The target is a recombinase from Planctomycetia, possibly a single domain of the protein.

Target sequence: MSLKVVLTHLAEYDLMNAGDWYQERAGGGFKFASRVREALEQVGAMPEIHPVVHADVRRGRIRGYPYLFYYRVRTDRVEVIAILHGRRSDDAWEARL

Starting nanobody, numbered sequentially along the chain: QVQLQESGGGSVQPGGSLTLSCAASGYSFWMMTFGWFRQAPGKENEGVAAINLFFEETTYADSVKGRFTISRDNAKDTVYLRMNSLKPEDTAIYYCASRGGVNDPDEPYEYWGQGTQVTVSS

Computed backbone of the complex, before any changes:
Amino acid sequence: MSLKVVLTHLAEYDLMNAGDWYQERAGGGFKFASRVREALEQVGAMPEIHPVVHADVRRGRIRGYPYLFYYRVRTDRVEVIAILHGRRSDDAWEARL
Amino acid sequence: QVQLQESGGGSVQPGGSLTLSCAASGYSFWMMTFGWFRQAPGKENEGVAAINLFFEETTYADSVKGRFTISRDNAKDTVYLRMNSLKPEDTAIYYCASRGGVNDPDEPYEYWGQGTQVTVSS
Repeated sequence: MSLKVVLTHLAEYDLMNAGDWYQERAGGGFKFASRVREALEQVGAMPEIHPVVHADVRRGRIRGYPYLFYYRVRTDRVEVIAILHGRRSDDAWEARL
Repeated sequence: QVQLQESGGGSVQPGGSLTLSCAASGYSFWMMTFGWFRQAPGKENEGVAAINLFFEETTYADSVKGRFTISRDNAKDTVYLRMNSLKPEDTAIYYCASRGGVNDPDEPYEYWGQGTQVTVSS
């Protein structure tokens, strides 16, 4: 049974910034978005597929891109809290908790 | 910021077809949600169809299921409503609306076009 995936406002902002960056580079934003969707659909279907990395936060990768996403499993949904370049420090998403 | 322009309205006999277009200008088309709404004279605004471009999900009002199809052209930043088997009850001003964000829309649509008239009569 699949859980609905919801992004926080800050995670939506992360997605917009990353996707727009790729789109301005030869129109790659749609491909990036599809890889993010793929990753989010996977955790919706299998919420505990990735290990916990801090408290109740789990971390996955965006296939083919240097981006990580961070999420929490709630009773009725998966909540994505950040989508950040892998070189960003943990402070960037931990401040959102 | 985001501007929406509808086109493709007109008059058609019952059973006919029309395709409406909603050209979007502005930012981040690829992660927006678009909706088609309609308002008949003396009636409230009614949602007709919606598309979430990020999750690639579509929804339809029961009254139009099987007759209307919402779609998109990413190269033109345009969303379409193909309307088949039109009935007099479909007569209305049709509006395109959009909002940013990829989540399910509990939030109201933020940007609205000016509307295009669809008239279905003999």

All structures and effects described here come from a structural model, and although plausible, none has been verified by experiment.

The first mutant carries S28D in CDR1, where the binder's Ser28 forms a hydrogen bond with target Asp20. The predicted effect is strongly negative. The model cannot place the mutant reliably on the target, probably because a hydroxyl that can donate to Asp20 has become a carboxylate that repels it. The starting design remains the parent, the best design so far and the basis for the next mutant.

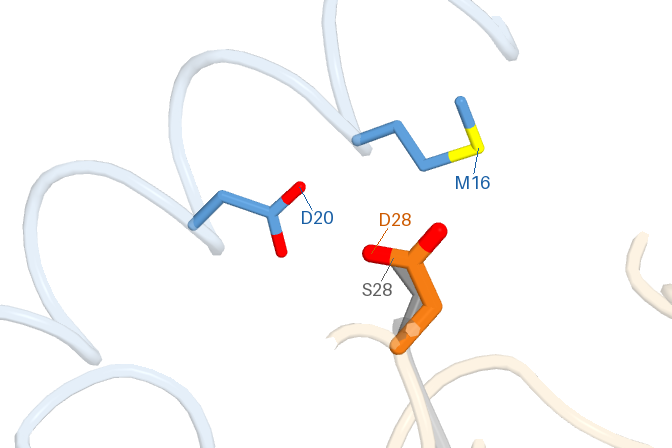
S28D near target Met16 and Asp20, with the old side chain in gray, the new one in orange and target residues in blue. Only one of the repeated predictions is pictured each time, with dashes for its possible hydrogen bonds; the text counts only contacts that most of the models share.

F55W enlarges a CDR2 side chain that rests against target Arg37. Here the predicted effect is positive. Trp55 keeps that contact and also reaches target Val5 and Leu40, although a backbone hydrogen bond from binder Asn103 to target Glu12 is lost. The larger indole ring likely covers hydrophobic surface that phenylalanine cannot reach. This mutant becomes the parent.

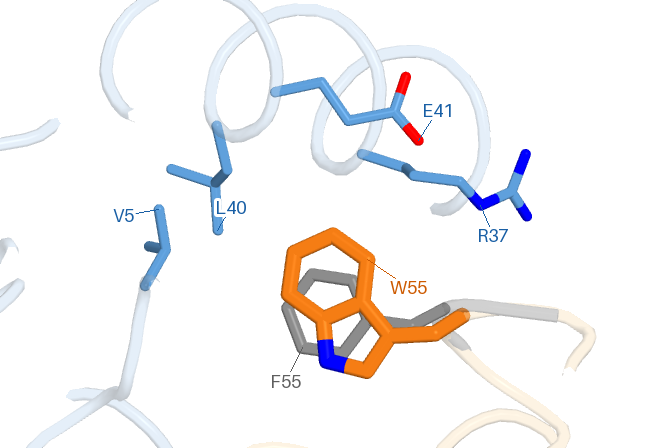
F55W with target Val5, Arg37, Leu40 and Glu41.

The next mutant combines F54Y and E56F in CDR2 with P105N in CDR3. In the parent, Phe54 sits among target Leu15, Ala33, Val36, Arg37 and Leu40, and its backbone hydrogen-bonds to Arg37. Binder Glu56 forms a salt bridge with that same arginine, while Pro105 only grazes target Lys4. Together, the substitutions have a large negative predicted effect. Tyr54 gains hydrogen bonds to the target backbone at Ala33 and Arg37 but loses Val36 and Leu40. Phe56 lies against Arg37 with no charge to pair with it, and Asn105 makes no lasting contact. Poorer hydrophobic burial and the missing salt bridge may both contribute.

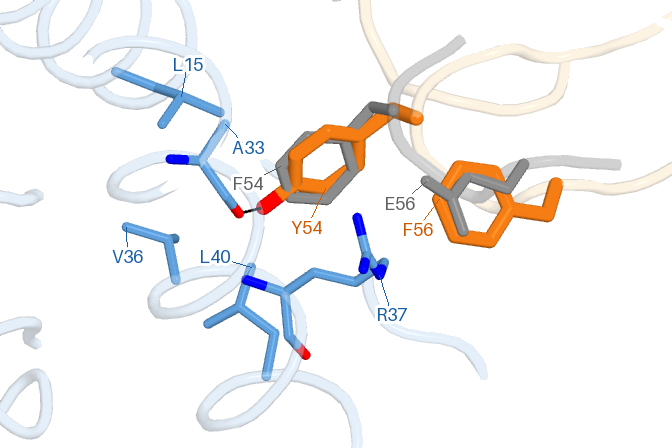
F54Y and E56F with target Leu15, Ala33, Val36, Arg37 and Leu40.

F54I changes only the binder's Phe54, the ring seated between target Leu15 and the helical stretch from Ala33 to Leu40. The predicted effect is strongly negative, and no dependable complex emerges. Isoleucine is hydrophobic too, but its shorter, branched side chain probably cannot fill the space occupied by a flat ring.

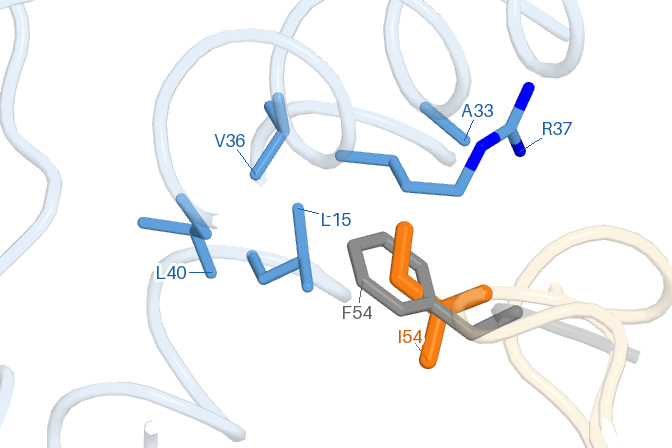
F54I with target Leu15, Ala33, Val36, Arg37 and Leu40.

W30Y in CDR1 is tested with N103Y and E107N in CDR3. The parent's Trp30 covers target Leu15, Met16, Gly19, Phe30 and Ala33 and hydrogen-bonds to Asp20. Its Asn103 hydrogen-bonds to target Glu12, and its Glu107 has no regular partner. For this combination the predicted effect is negative. Tyr30 still bonds to target Asp20 and adds Gly29 and backbone hydrogen bonds, but leaves Leu15. Tyr103 only brushes Glu12, Asn107 stays out of the interface, and binder Val102 loses target Leu7. A looser CDR3 is a plausible cause, though its share cannot be separated from that of W30Y.

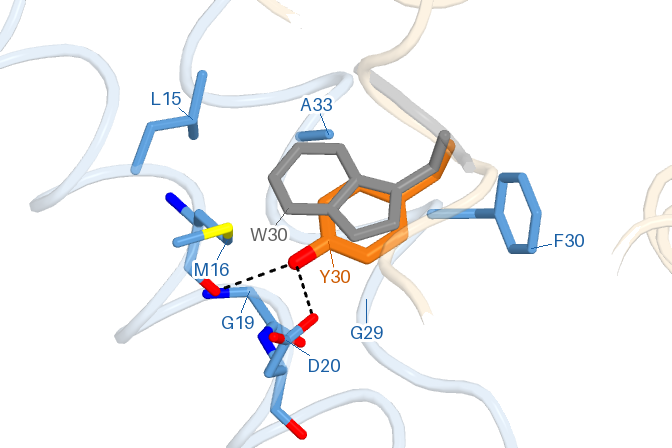
W30Y with target Leu15, Met16, Gly19, Asp20, Gly29, Phe30 and Ala33.

F54Y is then examined alone, adding a hydroxyl to the ring that contacts target Leu15, Ala33, Val36, Arg37 and Leu40. Its predicted effect is negative and large. The model finds no convincing arrangement of the two proteins. The site appears too tight or too nonpolar for the hydroxyl, and this substitution could by itself account for the result of the earlier mutant that contained it.

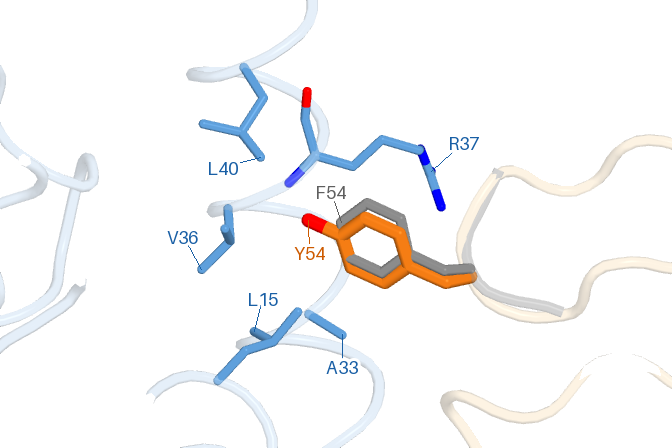
F54Y with target Leu15, Ala33, Val36, Arg37 and Leu40.

V102N puts a polar amide in CDR3, where the parent's Val102 lies against target Leu7 and Glu12. The substitution has a negative predicted effect. Asn102 hydrogen-bonds to Glu12 through both backbone and side chain but gives up Leu7. Because polar groups must shed water to pair, the new bonds probably do not repay the lost hydrophobic contact.

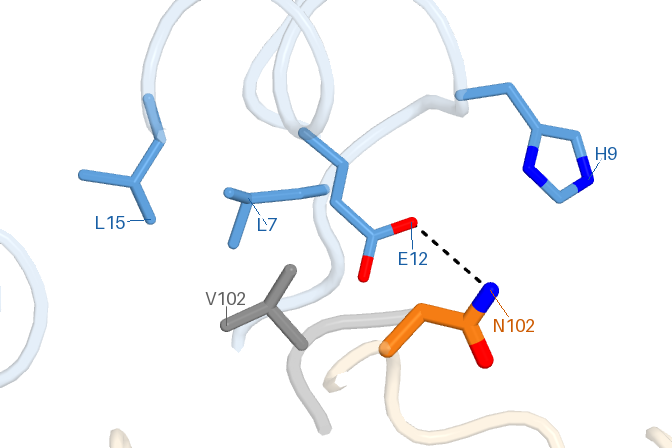
V102N with target Leu7, His9, Glu12 and Leu15.

S28N, F54L and E56W together replace the binder's hydrogen-bond partner for target Asp20, its ring between Leu15 and Leu40, and its salt-bridge partner for Arg37. The predicted effect is strongly negative. With no reliable placement, the new contacts cannot be assessed. The result fits the sensitivity already seen at position 54, but any of the substitutions could contribute.

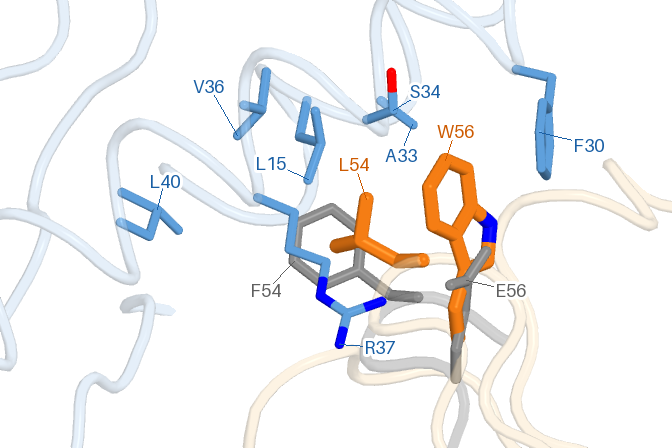
F54L and E56W with target Leu15, Ala33, Val36, Arg37 and Leu40.

W30F reduces the CDR1 ring that spans target Leu15, Met16, Gly19, Phe30 and Ala33 and donates a hydrogen bond to Asp20. The predicted effect proves positive. The binder's new Phe30 lies against target Gly19, Asp20, Gly29, Phe30 and Ala33 without that bond, and binder Asn103 regains its backbone hydrogen bond to target Glu12. A compact ring may fit better on this surface, where glycine and alanine allow a close approach to the helix backbones. The mutant, carrying W30F and F55W, becomes the parent.

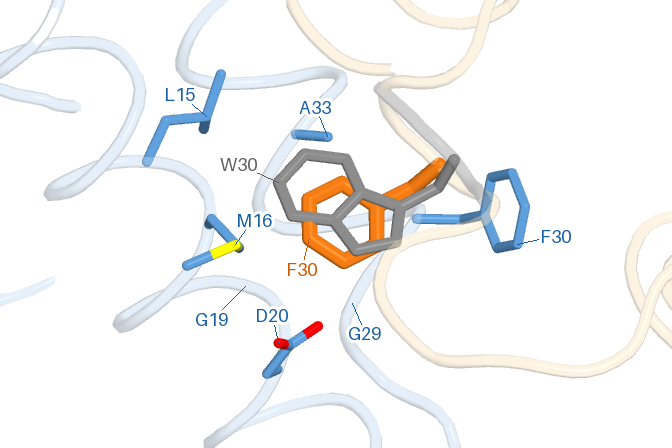
W30F with target Leu15, Met16, Gly19, Asp20, Gly29, Phe30 and Ala33.

Y27E, F30L and N103D follow. Binder Tyr27 skims target Asp20 and Glu24, and binder Phe30 covers the patch around target Gly19 and Ala33. In this parent, Asn103 contacts target Val6 and Leu7 and hydrogen-bonds to Glu12 and the Leu7 backbone. The combined predicted effect is strongly negative. Glu27 makes no persistent contact, Leu30 loses Asp20 and Ala33, and Asp103 retains only faint contacts without the hydrogen bonds. Both new carboxylates replace residues close to acidic target side chains, so repulsion may compound the reduced coverage by leucine.

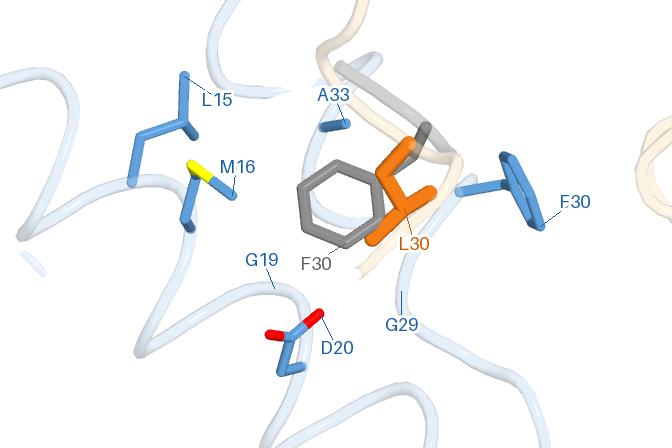
F30L with target Met16, Gly19, Asp20, Gly29, Phe30 and Ala33.

M31F replaces a flexible CDR1 side chain that lies along target Glu12, Leu15 and Met16. A negative effect is predicted. Phe31 keeps Leu15 and Met16 and reaches Gly19 and Ala33, but leaves Glu12. Nearby, binder Phe30 picks up target Gln23, while binder Phe29 loses target Phe30. The rigid ring seems to displace its neighbors in the loop, which may offset its added contacts.

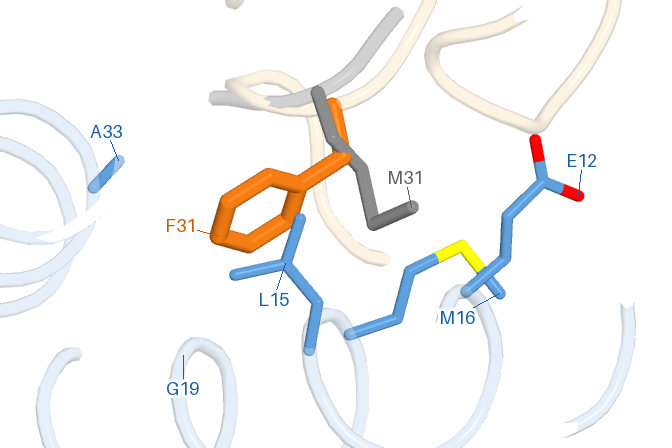
M31F with target Glu12, Leu15, Met16, Gly19 and Ala33.

M31E introduces a charge at the same position, where methionine meets target Glu12, Leu15 and Met16. This time the predicted effect is strongly negative. Glu31 does not engage the target, and the CDR1 contacts rearrange: binder Phe29 gains target Gly19, Asp20 and Gln23, while binder Phe30 loses target Phe30 and Ala33. A carboxylate is likely a poor match for a hydrophobic patch bordered by Glu12.

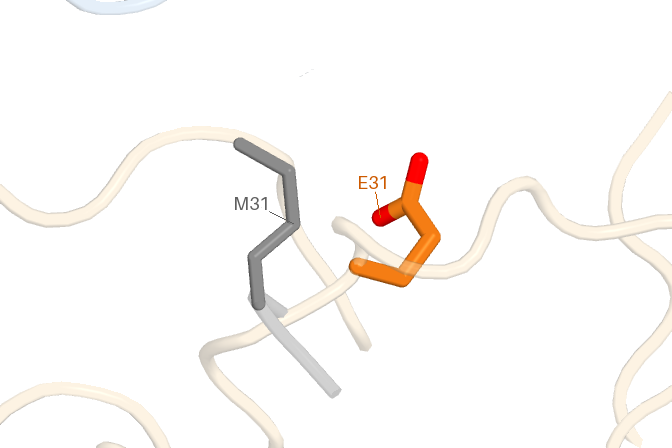
M31E, with the old binder overlaid on the new pose and no target residue near enough to be drawn.

F30Y, F54M and N103F alter all three binder loops at once. The original residues contact, respectively, the target's Gly19 and Ala33 patch, its hydrophobic site around Val36, and its Val6, Leu7 and Glu12. The predicted effect is again large and negative. No trustworthy complex is obtained, so the causes cannot be separated, although losing both the ring at 54 and the amide at 103 is a reasonable explanation.

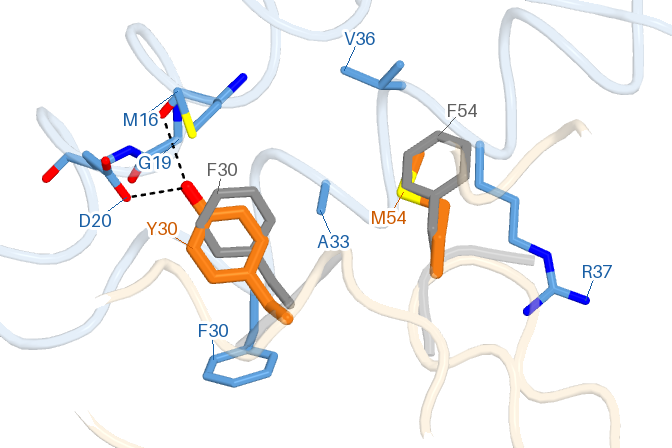
F30Y and F54M with target Met16, Gly19, Asp20, Phe30, Ala33, Val36 and Arg37.

S28N, W55F and N103Q are chemically conservative substitutions. In the parent, Ser28 hydrogen-bonds to target Asp20, Trp55 contacts Val5, Arg37, Leu40 and Glu41, and Asn103 links the Leu7 backbone to Glu12. Their joint predicted effect is strongly negative. Asn28 touches target Met16 instead of bonding to Asp20, and Phe55 keeps only Arg37. Gln103 still bonds to Glu12 but loses Val6 and Leu7, and binder Val102 loses its backbone bond to Glu12. Side-chain size appears to matter even when the chemistry is similar, and W55F also reverses an earlier gain.

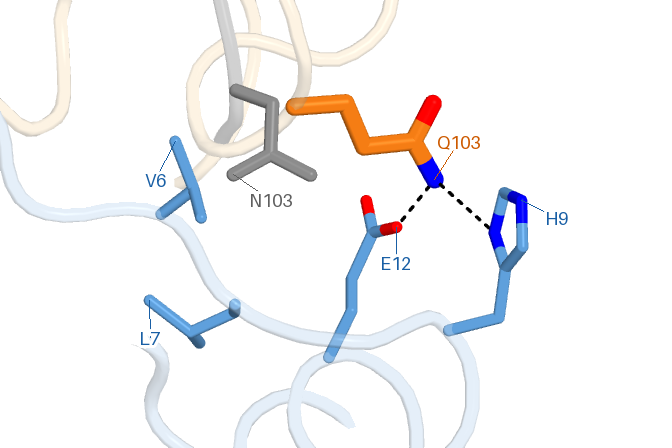
N103Q with target Val6, Leu7, His9 and Glu12.

Another mutant combines S28V, F54P and D104G. Binder Ser28 bonds to target Asp20, Phe54 fills the site between target Leu15 and Leu40, and Asp104 has no consistent contact in this parent. The model predicts a strongly negative effect. The binder shifts on the target: Val28 and Gly104 make no stable contacts, Pro54 only grazes target Phe30 and Ala33, and Trp55 trades Val5 and Leu40 for Ala33. Removing the ring at 54 probably helps unseat CDR2, with the lost Asp20 bonds a further possible cost.

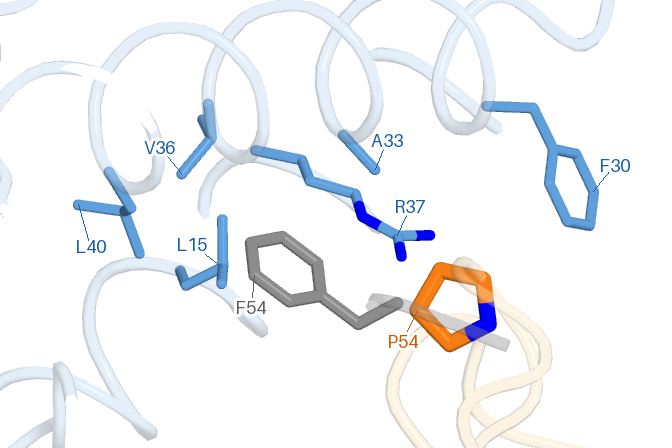
F54P with target Leu15, Phe30, Ala33, Val36, Arg37 and Leu40.

Y27R, E56P and N103Y replace a binder tyrosine at the fringe of target Asp20 and Glu24, the glutamate paired with Arg37, and the asparagine bonded to Leu7 and Glu12. The predicted effect is negative. Arg27 stays as marginal as the tyrosine, despite its complementary charge. Pro56 touches Arg37 without a salt bridge, and Tyr103 keeps a backbone bond and contact with Glu12 but loses Val6 and Leu7. The missing polar interactions at 56 and 103 are the likeliest causes.

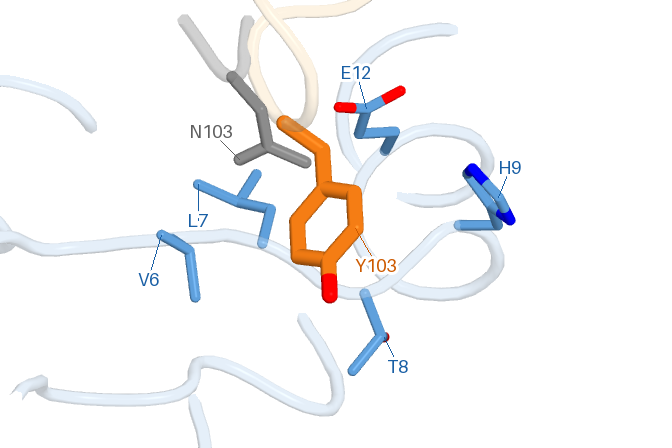
N103Y with target Val6, Leu7, Thr8, His9 and Glu12.

E57D in CDR2 and P105V and P108E in CDR3 change binder residues that have no sustained contact with the target in the parent. The predicted effect is positive, and the mutant becomes the parent. None of the new side chains engages the target consistently either, so contacts do not explain the gain. Replacing the prolines might let CDR3 settle differently, but no individual substitution can be credited.

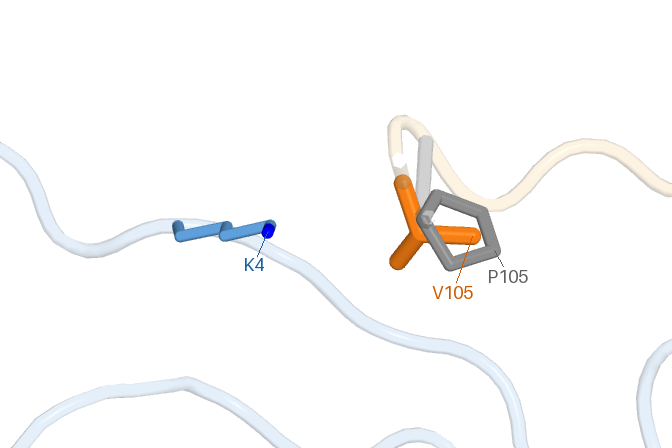
P105V with target Lys4.

This mutant is the best design overall. It carries W30F, F55W, E57D, P105V and P108E, its interface is modelled with confidence, and the predicted effect relative to the start is strongly positive.

Final sequence: QVQLQESGGGSVQPGGSLTLSCAASGYSFFMMTFGWFRQAPGKENEGVAAINLFWEDTTYADSVKGRFTISRDNAKDTVYLRMNSLKPEDTAIYYCASRGGVNDVDEEYEYWGQGTQVTVSS

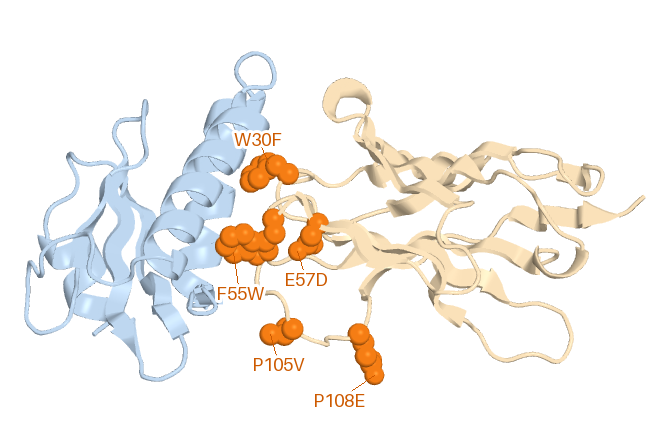
The final complex, with the target in pale blue, the binder in pale orange and the side chains that differ from the start as orange spheres.

The predictions favor a binder that covers the target's hydrophobic helical face with closely fitted rings. In CDR2, that means phenylalanine at 54 for the site formed by target Leu15, Ala33, Val36, Arg37 and Leu40, and tryptophan at 55 to reach Val5 and Leu40. In CDR1, phenylalanine is preferred to tryptophan at 30, over target Gly19 and Ala33, with flexible methionine at 31 against Leu15 and Met16. In CDR3, valine at 102 suits target Leu7 better than asparagine does.

Around this core, the favored designs keep Ser28 for target Asp20, Glu56 for Arg37, and Asn103 for Glu12 and the Leu7 backbone, although positions 56 and 103 were only changed alongside others. The predictions argue against acidic side chains at 28 and 31, which face target Asp20 and Glu12, against a bulky ring at 31, and against trading hydrophobic contact for extra hydrogen bonds. They also argue for leaving Phe54 in place, since every mutant that replaces it shows a strongly negative predicted effect.